# Shaping a minibinder against a MerR family regulator

The target is a MerR family transcriptional regulator from Carnobacteriaceae, possibly just one domain of the protein. The binding site is mostly helical, with adjoining loops, and mixes aromatic and aliphatic side chains with several arginines.

Target sequence: MNISKVAEEMNMTPSTIRYYESIDLIPPITRNESGVRIFDEQDLKWIDFVKCMRSVGLPLDVLREYTQLVRKGADEALEKRKQILVEERENLLKKKEEMEQVLNRLDYKINDYEGRLSEKENTMKKLVK

Starting binder, 92 residues: GRRDLTPEEREALRRFRNRVQDAATRELREQLEELAREGAGGKNVYDQGEEFMEENSDLWDSDEDLDEEEILENSAKPKAALARFEARIAAQ

Here is the predicted structure of the unmutated complex.
Amino acid sequence: MNISKVAEEMNMTPSTIRYYESIDLIPPITRNESGVRIFDEQDLKWIDFVKCMRSVGLPLDVLREYTQLVRKGADEALEKRKQILVEERENLLKKKEEMEQVLNRLDYKINDYEGRLSEKENTMKKLVK
Amino acid sequence: GRRDLTPEEREALRRFRNRVQDAATRELREQLEELAREGAGGKNVYDQGEEFMEENSDLWDSDEDLDEEEILENSAKPKAALARFEARIAAQ
Repeated sequence: MNISKVAEEMNMTPSTIRYYESIDLIPPITRNESGVRIFDEQDLKWIDFVKCMRSVGLPLDVLREYTQLVRKGADEALEKRKQILVEERENLLKKKEEMEQVLNRLDYKINDYEGRLSEKENTMKKLVK
Repeated sequence: GRRDLTPEEREALRRFRNRVQDAATRELREQLEELAREGAGGKNVYDQGEEFMEENSDLWDSDEDLDEEEILENSAKPKAALARFEARIAAQ
């Protein structure tokens, strides 16, 4: 799969994908004899993971540290890799709780308006007939 | 014009354009690494590099229809953009 196809499927720009490779956020992409990048299934998994973490706000320097630790595969790095993800999970949980509070406030407002509309509709029915 | 190019000529231009793009991206990476080593730009220098690449994607993902002379002329635009990026980071 070439870079243009990957960018389209991932809803990213090719320049962003090149940037990720250049800063070692993702592993180097295999190039064919013409020097063109050829993405395999593992490359797509890396890009999808990185895209997901970026979408929820994980800073690139933190994410870069994490992916480099994973690529090394060293057992002594397992605790650090875990702690990075634990901290991100905690941050995401806080955001989820905030969103839940906003949804609850919206539900309350929506229910209030539905009550007002029902009362107005019932009044109109009595006046018409 | 460009519509008269043989398939081999079009491939050569794609390879040349890719080399120009890779060189500009490598220069950005080297600047970010130095800035990060020095602590310049504070937190999120790599995030700022991502934003820069997205804002200037037209300079890196240029049209396939450009000829060699146009590619060379356009190669100065990434350098100018990188200089502005460096100045912005240094001002922080």

All structures and binding effects here are computed estimates, untested by experiment. Each design adds substitutions to the incumbent, the best binder so far, and is compared with it.

## The binder's first helix and loops

We begin with W60F/E64T. Both lie in a binder loop, where W60 grazes target S15 and R18 and E64 has no steady partner. Introducing the pair is predicted to keep affinity about the same. F60 makes a backbone hydrogen bond to target R18, and binder Q21 and T25 pack against that arginine. One aromatic ring seems able to replace another here, but the starting binder remains the incumbent.

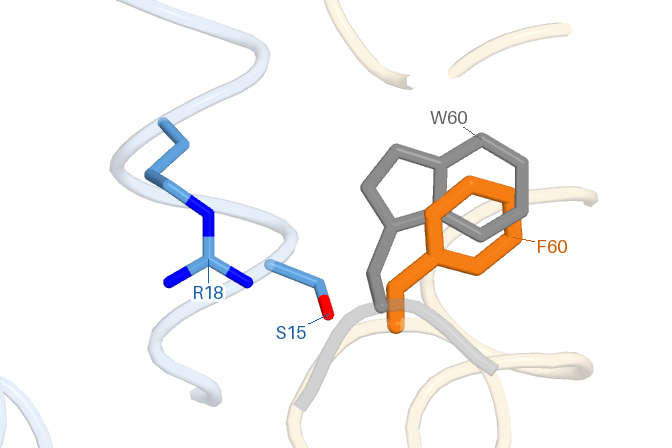
W60F beside target S15 and R18, with the old side chain gray, the new one orange and target residues blue. Only one of the repeated predictions is pictured each time, with dashes for its possible hydrogen bonds; some don't hold up in repeat predictions, and the text doesn't count them.

E11M/L32A alters helix 1, where E11 brushes target S34 and L32 packs against target Y19. These substitutions severely compromise predicted affinity, and no reliable pose emerges. Alanine is probably too short to cover the tyrosine as leucine does, although E11M may share responsibility.

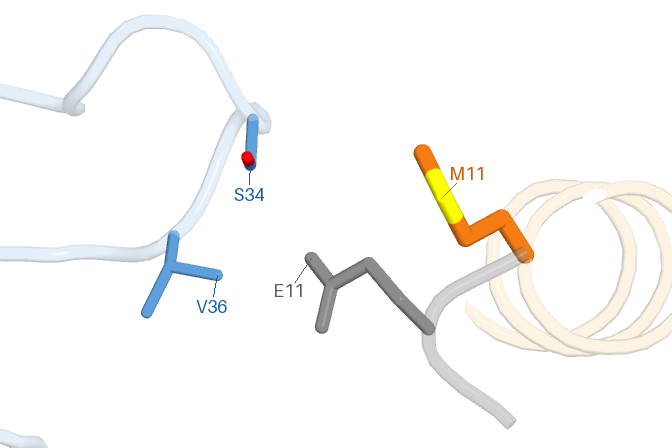
E11M, drawn in the incumbent's pose, with target S34 and V36.

In R15T/N44I, the binder's helix 1 arginine rests on target S34, and its loop asparagine just reaches target P59. My read of the prediction is a loss in affinity. T15 hydrogen-bonds to the backbone of target S34, I44 has no steady contact, and binder Q21 and K43 now pack on target R18 and D61, respectively. These contacts do not explain the loss.

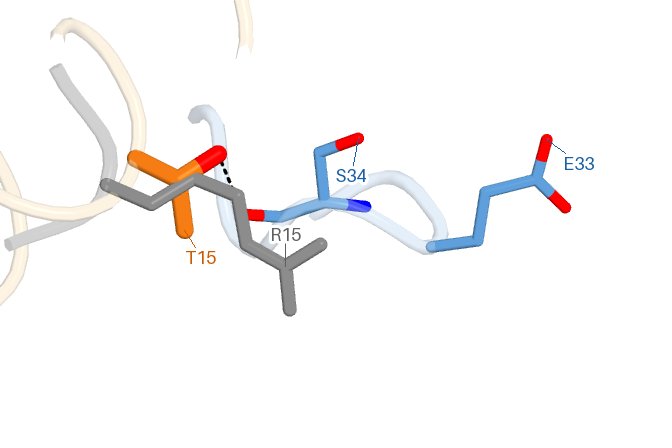
R15T with target E33 and S34.

E11K/D22E reverses the charge of E11, near target S34, and lengthens D22, which forms salt bridges with target R31 and R37. The predicted change in binding is negligible. K11 has no steady partner, while E22 bridges only to R31. Binder W60 packs on target S15, and Q21 loses its hydrogen bond to target R18. Retaining an acid at position 22 may suffice in this setting. The incumbent stays.

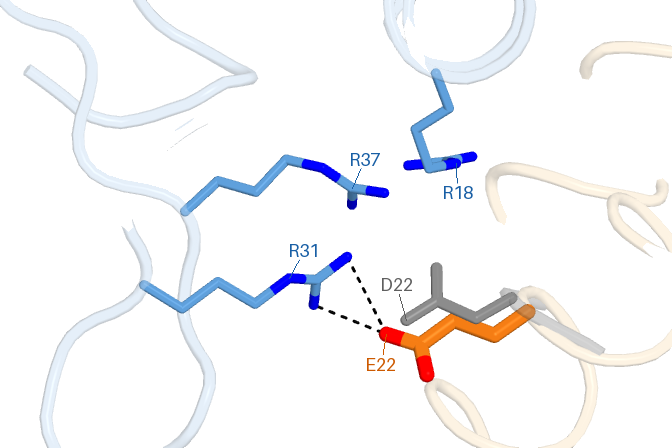
D22E with target R18, R31 and R37.

## The second helix and the surface around target Y19

E50K/M53R changes helix 2. Binder E50 packs against target Y19, Y20 and L60, hydrogen-bonds to Y20 and pairs with R54. Binder M53 lies against target S15 and Y19, with a backbone hydrogen bond to S15. Following these substitutions, the modeled complex shows greatly impaired binding, with no dependable pose. Lysine would face a like charge at target R54, and arginine would bring charge onto a packing surface. Either could be responsible.

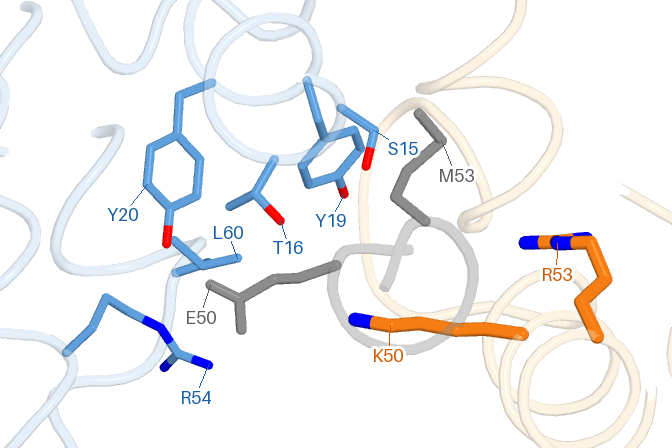
E50K and M53R, drawn in the incumbent's pose, with target S15, T16, Y19, Y20, R54 and L60.

L32V/Y46A shortens binder L32, which packs on target Y19, and Y46, which spreads across target I23, L60, D61 and R64. Introducing them lowers predicted affinity. V32 only skims Y19. A46 retains the backbone hydrogen bond to target Y19 but packs only on L60. Binder Q21 and T25 gain packing on target R18, apparently too little to compensate. Both designs that shorten L32 fare worse, suggesting that size matters, though neither tests it alone.

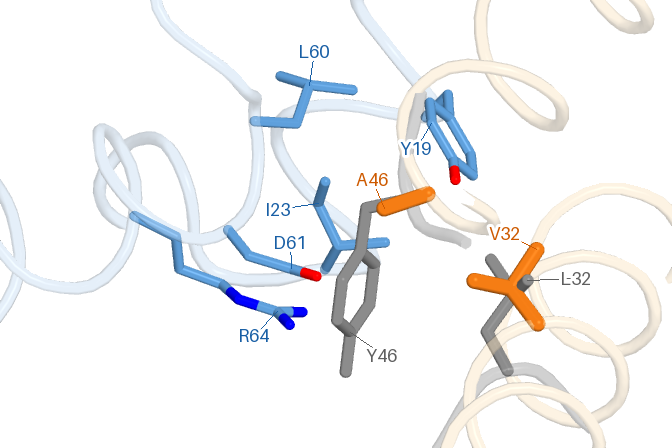
Y46A and L32V with target Y19, I23, L60, D61 and R64.

D47F/S57Q also sits on helix 2. Binder D47 pairs with target R54 and hydrogen-bonds to the backbone of target L60, while S57 rests against target T13. The substitutions compromise predicted affinity and leave the pose uncertain. Phenylalanine can make neither of the aspartate's polar interactions, a plausible cause, but the larger glutamine may contribute.

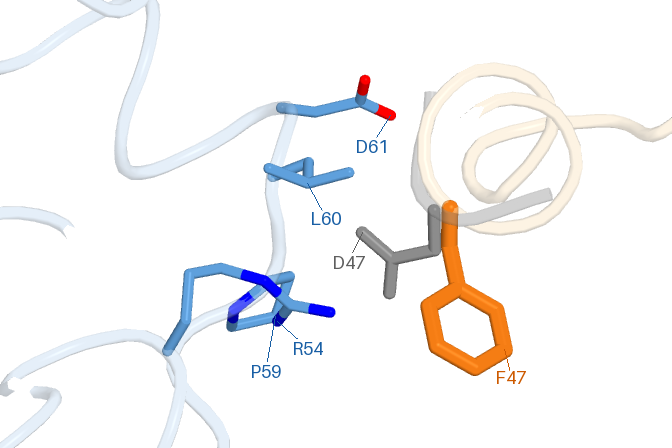
D47F with target R54, P59, L60 and D61.

## The first helix and the flanking positions

In T25D/S62P, the helix 1 threonine lightly touches target R18, Y19 and S22, and the loop serine has no steady contact. The model points to a probable gain in affinity. D25 forms a salt bridge with target R18, while P62 shows no steady contact in this model. Binder R14 packs on target V36 and R15 hydrogen-bonds to the backbone of target E33, although Q21 loses its bond to target R18. Charge pairing is an attractive explanation, but proline may also help by stiffening the loop. This design becomes the incumbent.

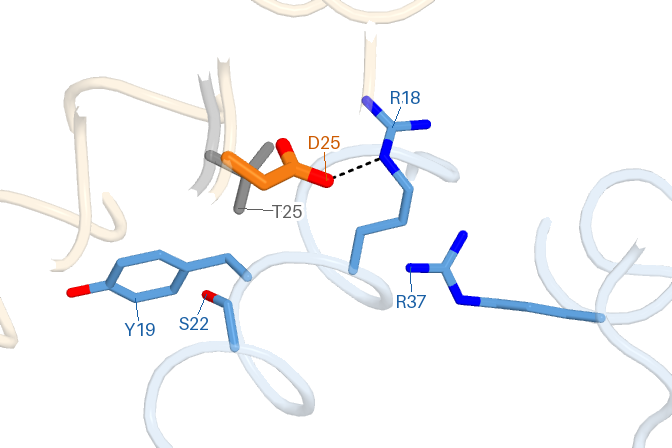
T25D with target R18, Y19, S22 and R37.

A24S/N44I changes a helix 1 alanine with no steady target contact and the loop asparagine near target P59. The predicted change in binding is a large decrease, and the binder has no reliable placement. Serine favors helices less than alanine does, which might matter, but the contacts offer no explanation.

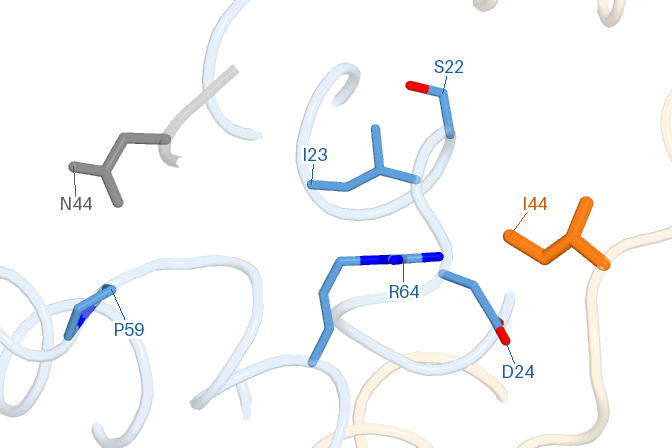
N44I, drawn in the incumbent's pose, with target S22, I23, D24, P59 and R64.

D22E/E54S revisits the binder aspartate facing target R31 and R37 and shortens a helix 2 glutamate that grazes target T16. Following these substitutions, predicted binding is severely impaired, with no trustworthy pose. D22E was tolerated alongside E11K, so suspicion falls on E54S, perhaps through lost reach or helix stability. However, the incumbent has since changed, and glutamate at 22 may fit it less well.

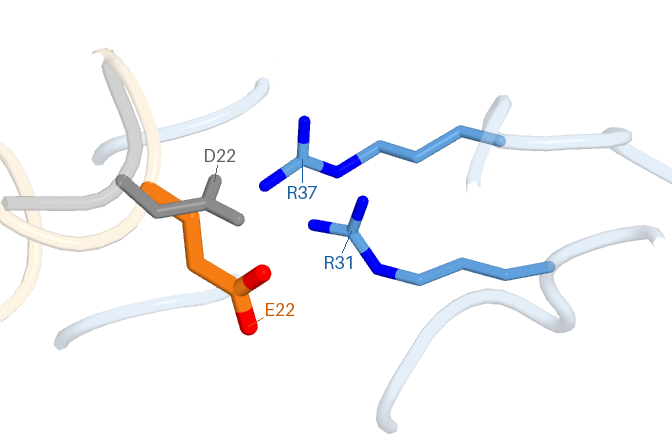
D22E with target R31 and R37.

N44I/P78F pairs the loop position near target P59 with a helix 3 proline that has no steady target contact. Introducing them raises predicted affinity greatly, and this design becomes the incumbent. Neither new side chain steadily contacts the target. Elsewhere, binder E54 hydrogen-bonds to target T16 and W60 packs on target R18, while binder E11, R14 and R29 lose packing on target S34, V36 and S22, respectively.

The benefit is probably indirect, since replacing a proline can regularize a helix. N44I also appears in two poorer designs, which makes P78F the likelier contributor, though it is never tested alone.

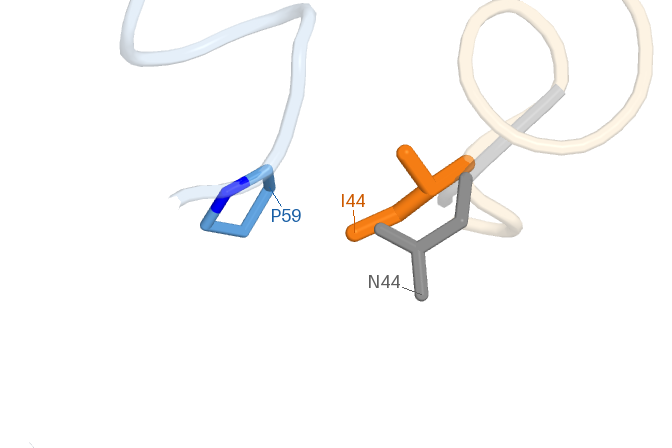
N44I with target P59.

## The third helix and the interface margins

R84E/E86Y changes helix 3 residues that have no steady target partners. These substitutions leave predicted affinity about level. The new side chains also make no steady contact, and packing on target T13 passes from binder S57 to E54. Distance from the site probably explains the tolerance. Neither substitution is kept.

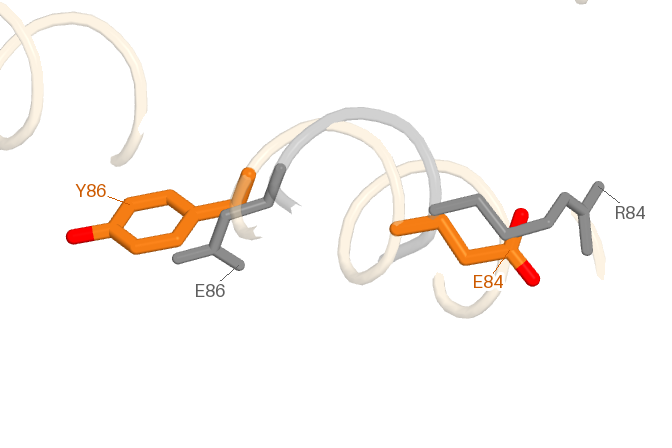
R84E and E86Y, with no target residue close enough to draw.

L28M/I44L exchanges hydrophobic side chains in the binder, where L28 packs against target Y19 and I44 has no steady contact. My reading of the model is that there is probably no real difference in affinity. M28 still packs on the tyrosine, and L44 just reaches target P59. Methionine apparently supplies much the same nonpolar surface as leucine. The incumbent stands.

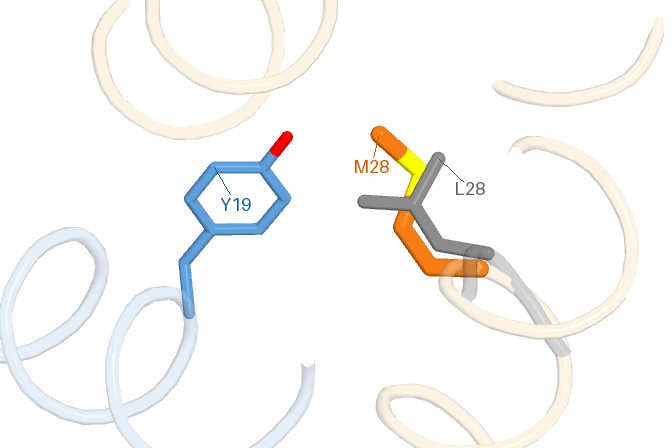
L28M with target Y19.

S57G/P62D acts on binder S57, against target T13, and P62, which in the current incumbent packs on target I3 and P14. The predicted change in binding is essentially none. G57 makes a backbone hydrogen bond to target R18, and D62 hydrogen-bonds to target S4. Binder M53 and D58 gain hydrogen bonds to target S15, and D58 pairs with target R18. Meanwhile, binder E54 loses its bond to target T16, and W60 its packing on R18. This margin seems to accept alternative arrangements, and the incumbent is retained.

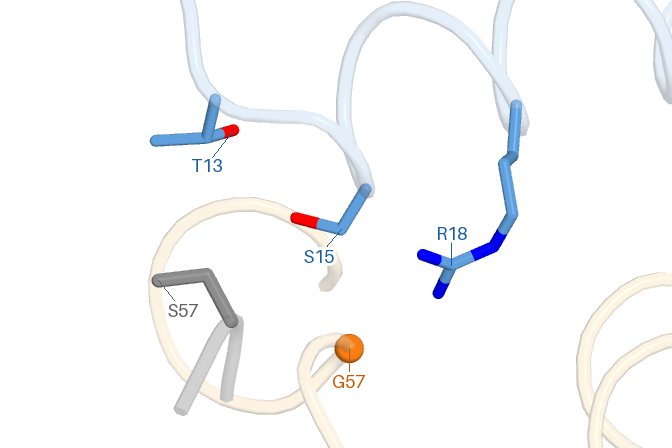
S57G with target T13, S15 and R18.

## The second helix and the loop that follows it

G49A/D63S adds a methyl group to a helix 2 glycine that grazes target Y19, and replaces a loop aspartate that hydrogen-bonds to target S4. Following these substitutions, modeled binding is greatly impaired, and no pose is reliable. Alanine usually suits helices, but here it may crowd the tyrosine. Losing the aspartate's hydrogen bond or charge is another possibility.

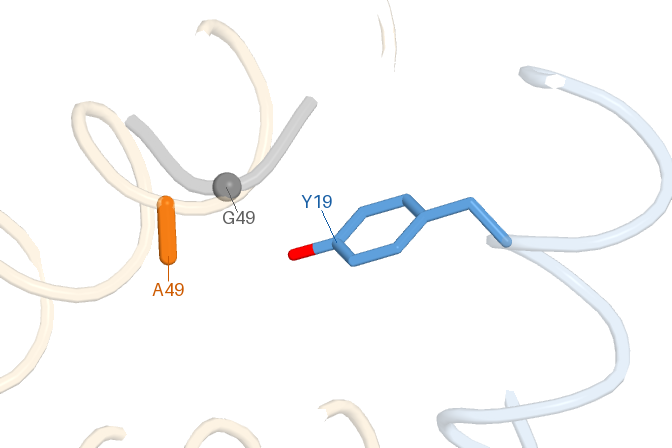
G49A, drawn in the incumbent's pose, with target Y19.

I44V/E54H shortens the binder's loop isoleucine, which has no steady partner, and replaces the glutamate that hydrogen-bonds to target T13 and T16. Introducing the pair is expected to keep affinity about the same. V44 makes no steady contact, H54 only brushes the threonines, and binder Q21 regains its hydrogen bond to target R18. The glutamate's bonds therefore seem dispensable, so their loss alone is unlikely to explain the earlier D22E/E54S result. The incumbent stays.

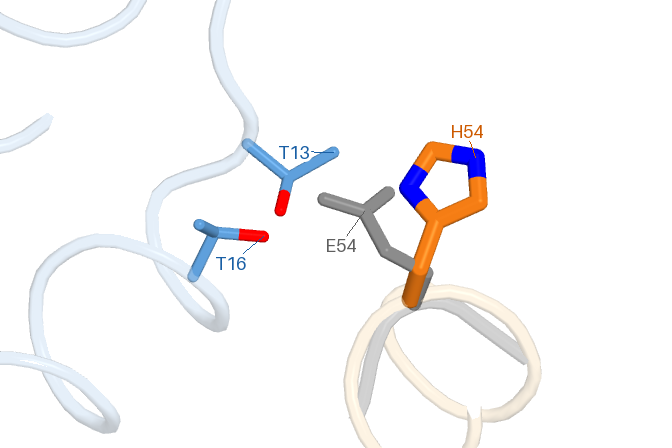
E54H with target T13 and T16.

## What the target asks of a binder

The best design carries T25D/N44I/S62P/P78F. It is predicted to bind far better than the starting binder, with a confidently modeled interface.

Final sequence: GRRDLTPEEREALRRFRNRVQDAADRELREQLEELAREGAGGKIVYDQGEEFMEENSDLWDPDEDLDEEEILENSAKFKAALARFEARIAAQ

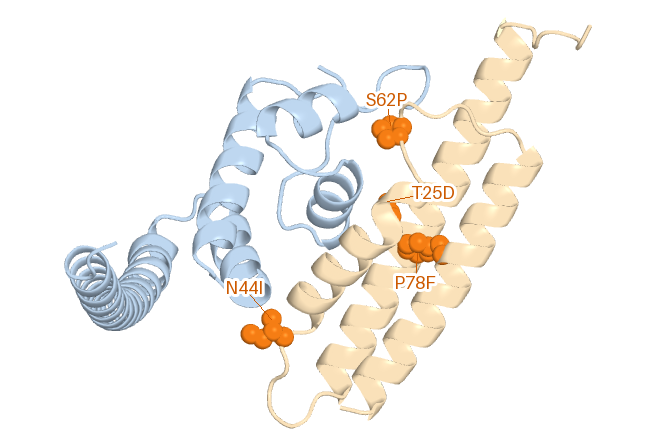
The final complex, with the target pale blue, the binder pale orange and side chains that differ from the start as orange spheres.

The predictions favor close packing around target Y19, supplied by binder L28, L32, E50 and M53, with a large aromatic residue at 46 covering target I23 and L60. Methionine serves at 28, while glycine is the safer choice at 49.

They also favor acids opposite the target's arginines: binder D22 facing R31 and R37, D25 facing R18, and D47 and E50 facing R54. Binder R15 reaches target E33 and S34, and D63 reaches target S4. Positions 44, 57, 60, 62, 84 and 86 show some latitude, and position 54 accepts histidine. Away from the interface, the favored design has phenylalanine in place of proline at 78.

The predictions argue against shrinking 32 or 46, putting positive charge at 50 and 53, or removing the acid at 47, and they suggest caution with serine at 24, 54 or 63. Because every design changes a pair of residues, these preferences for individual positions remain inferences.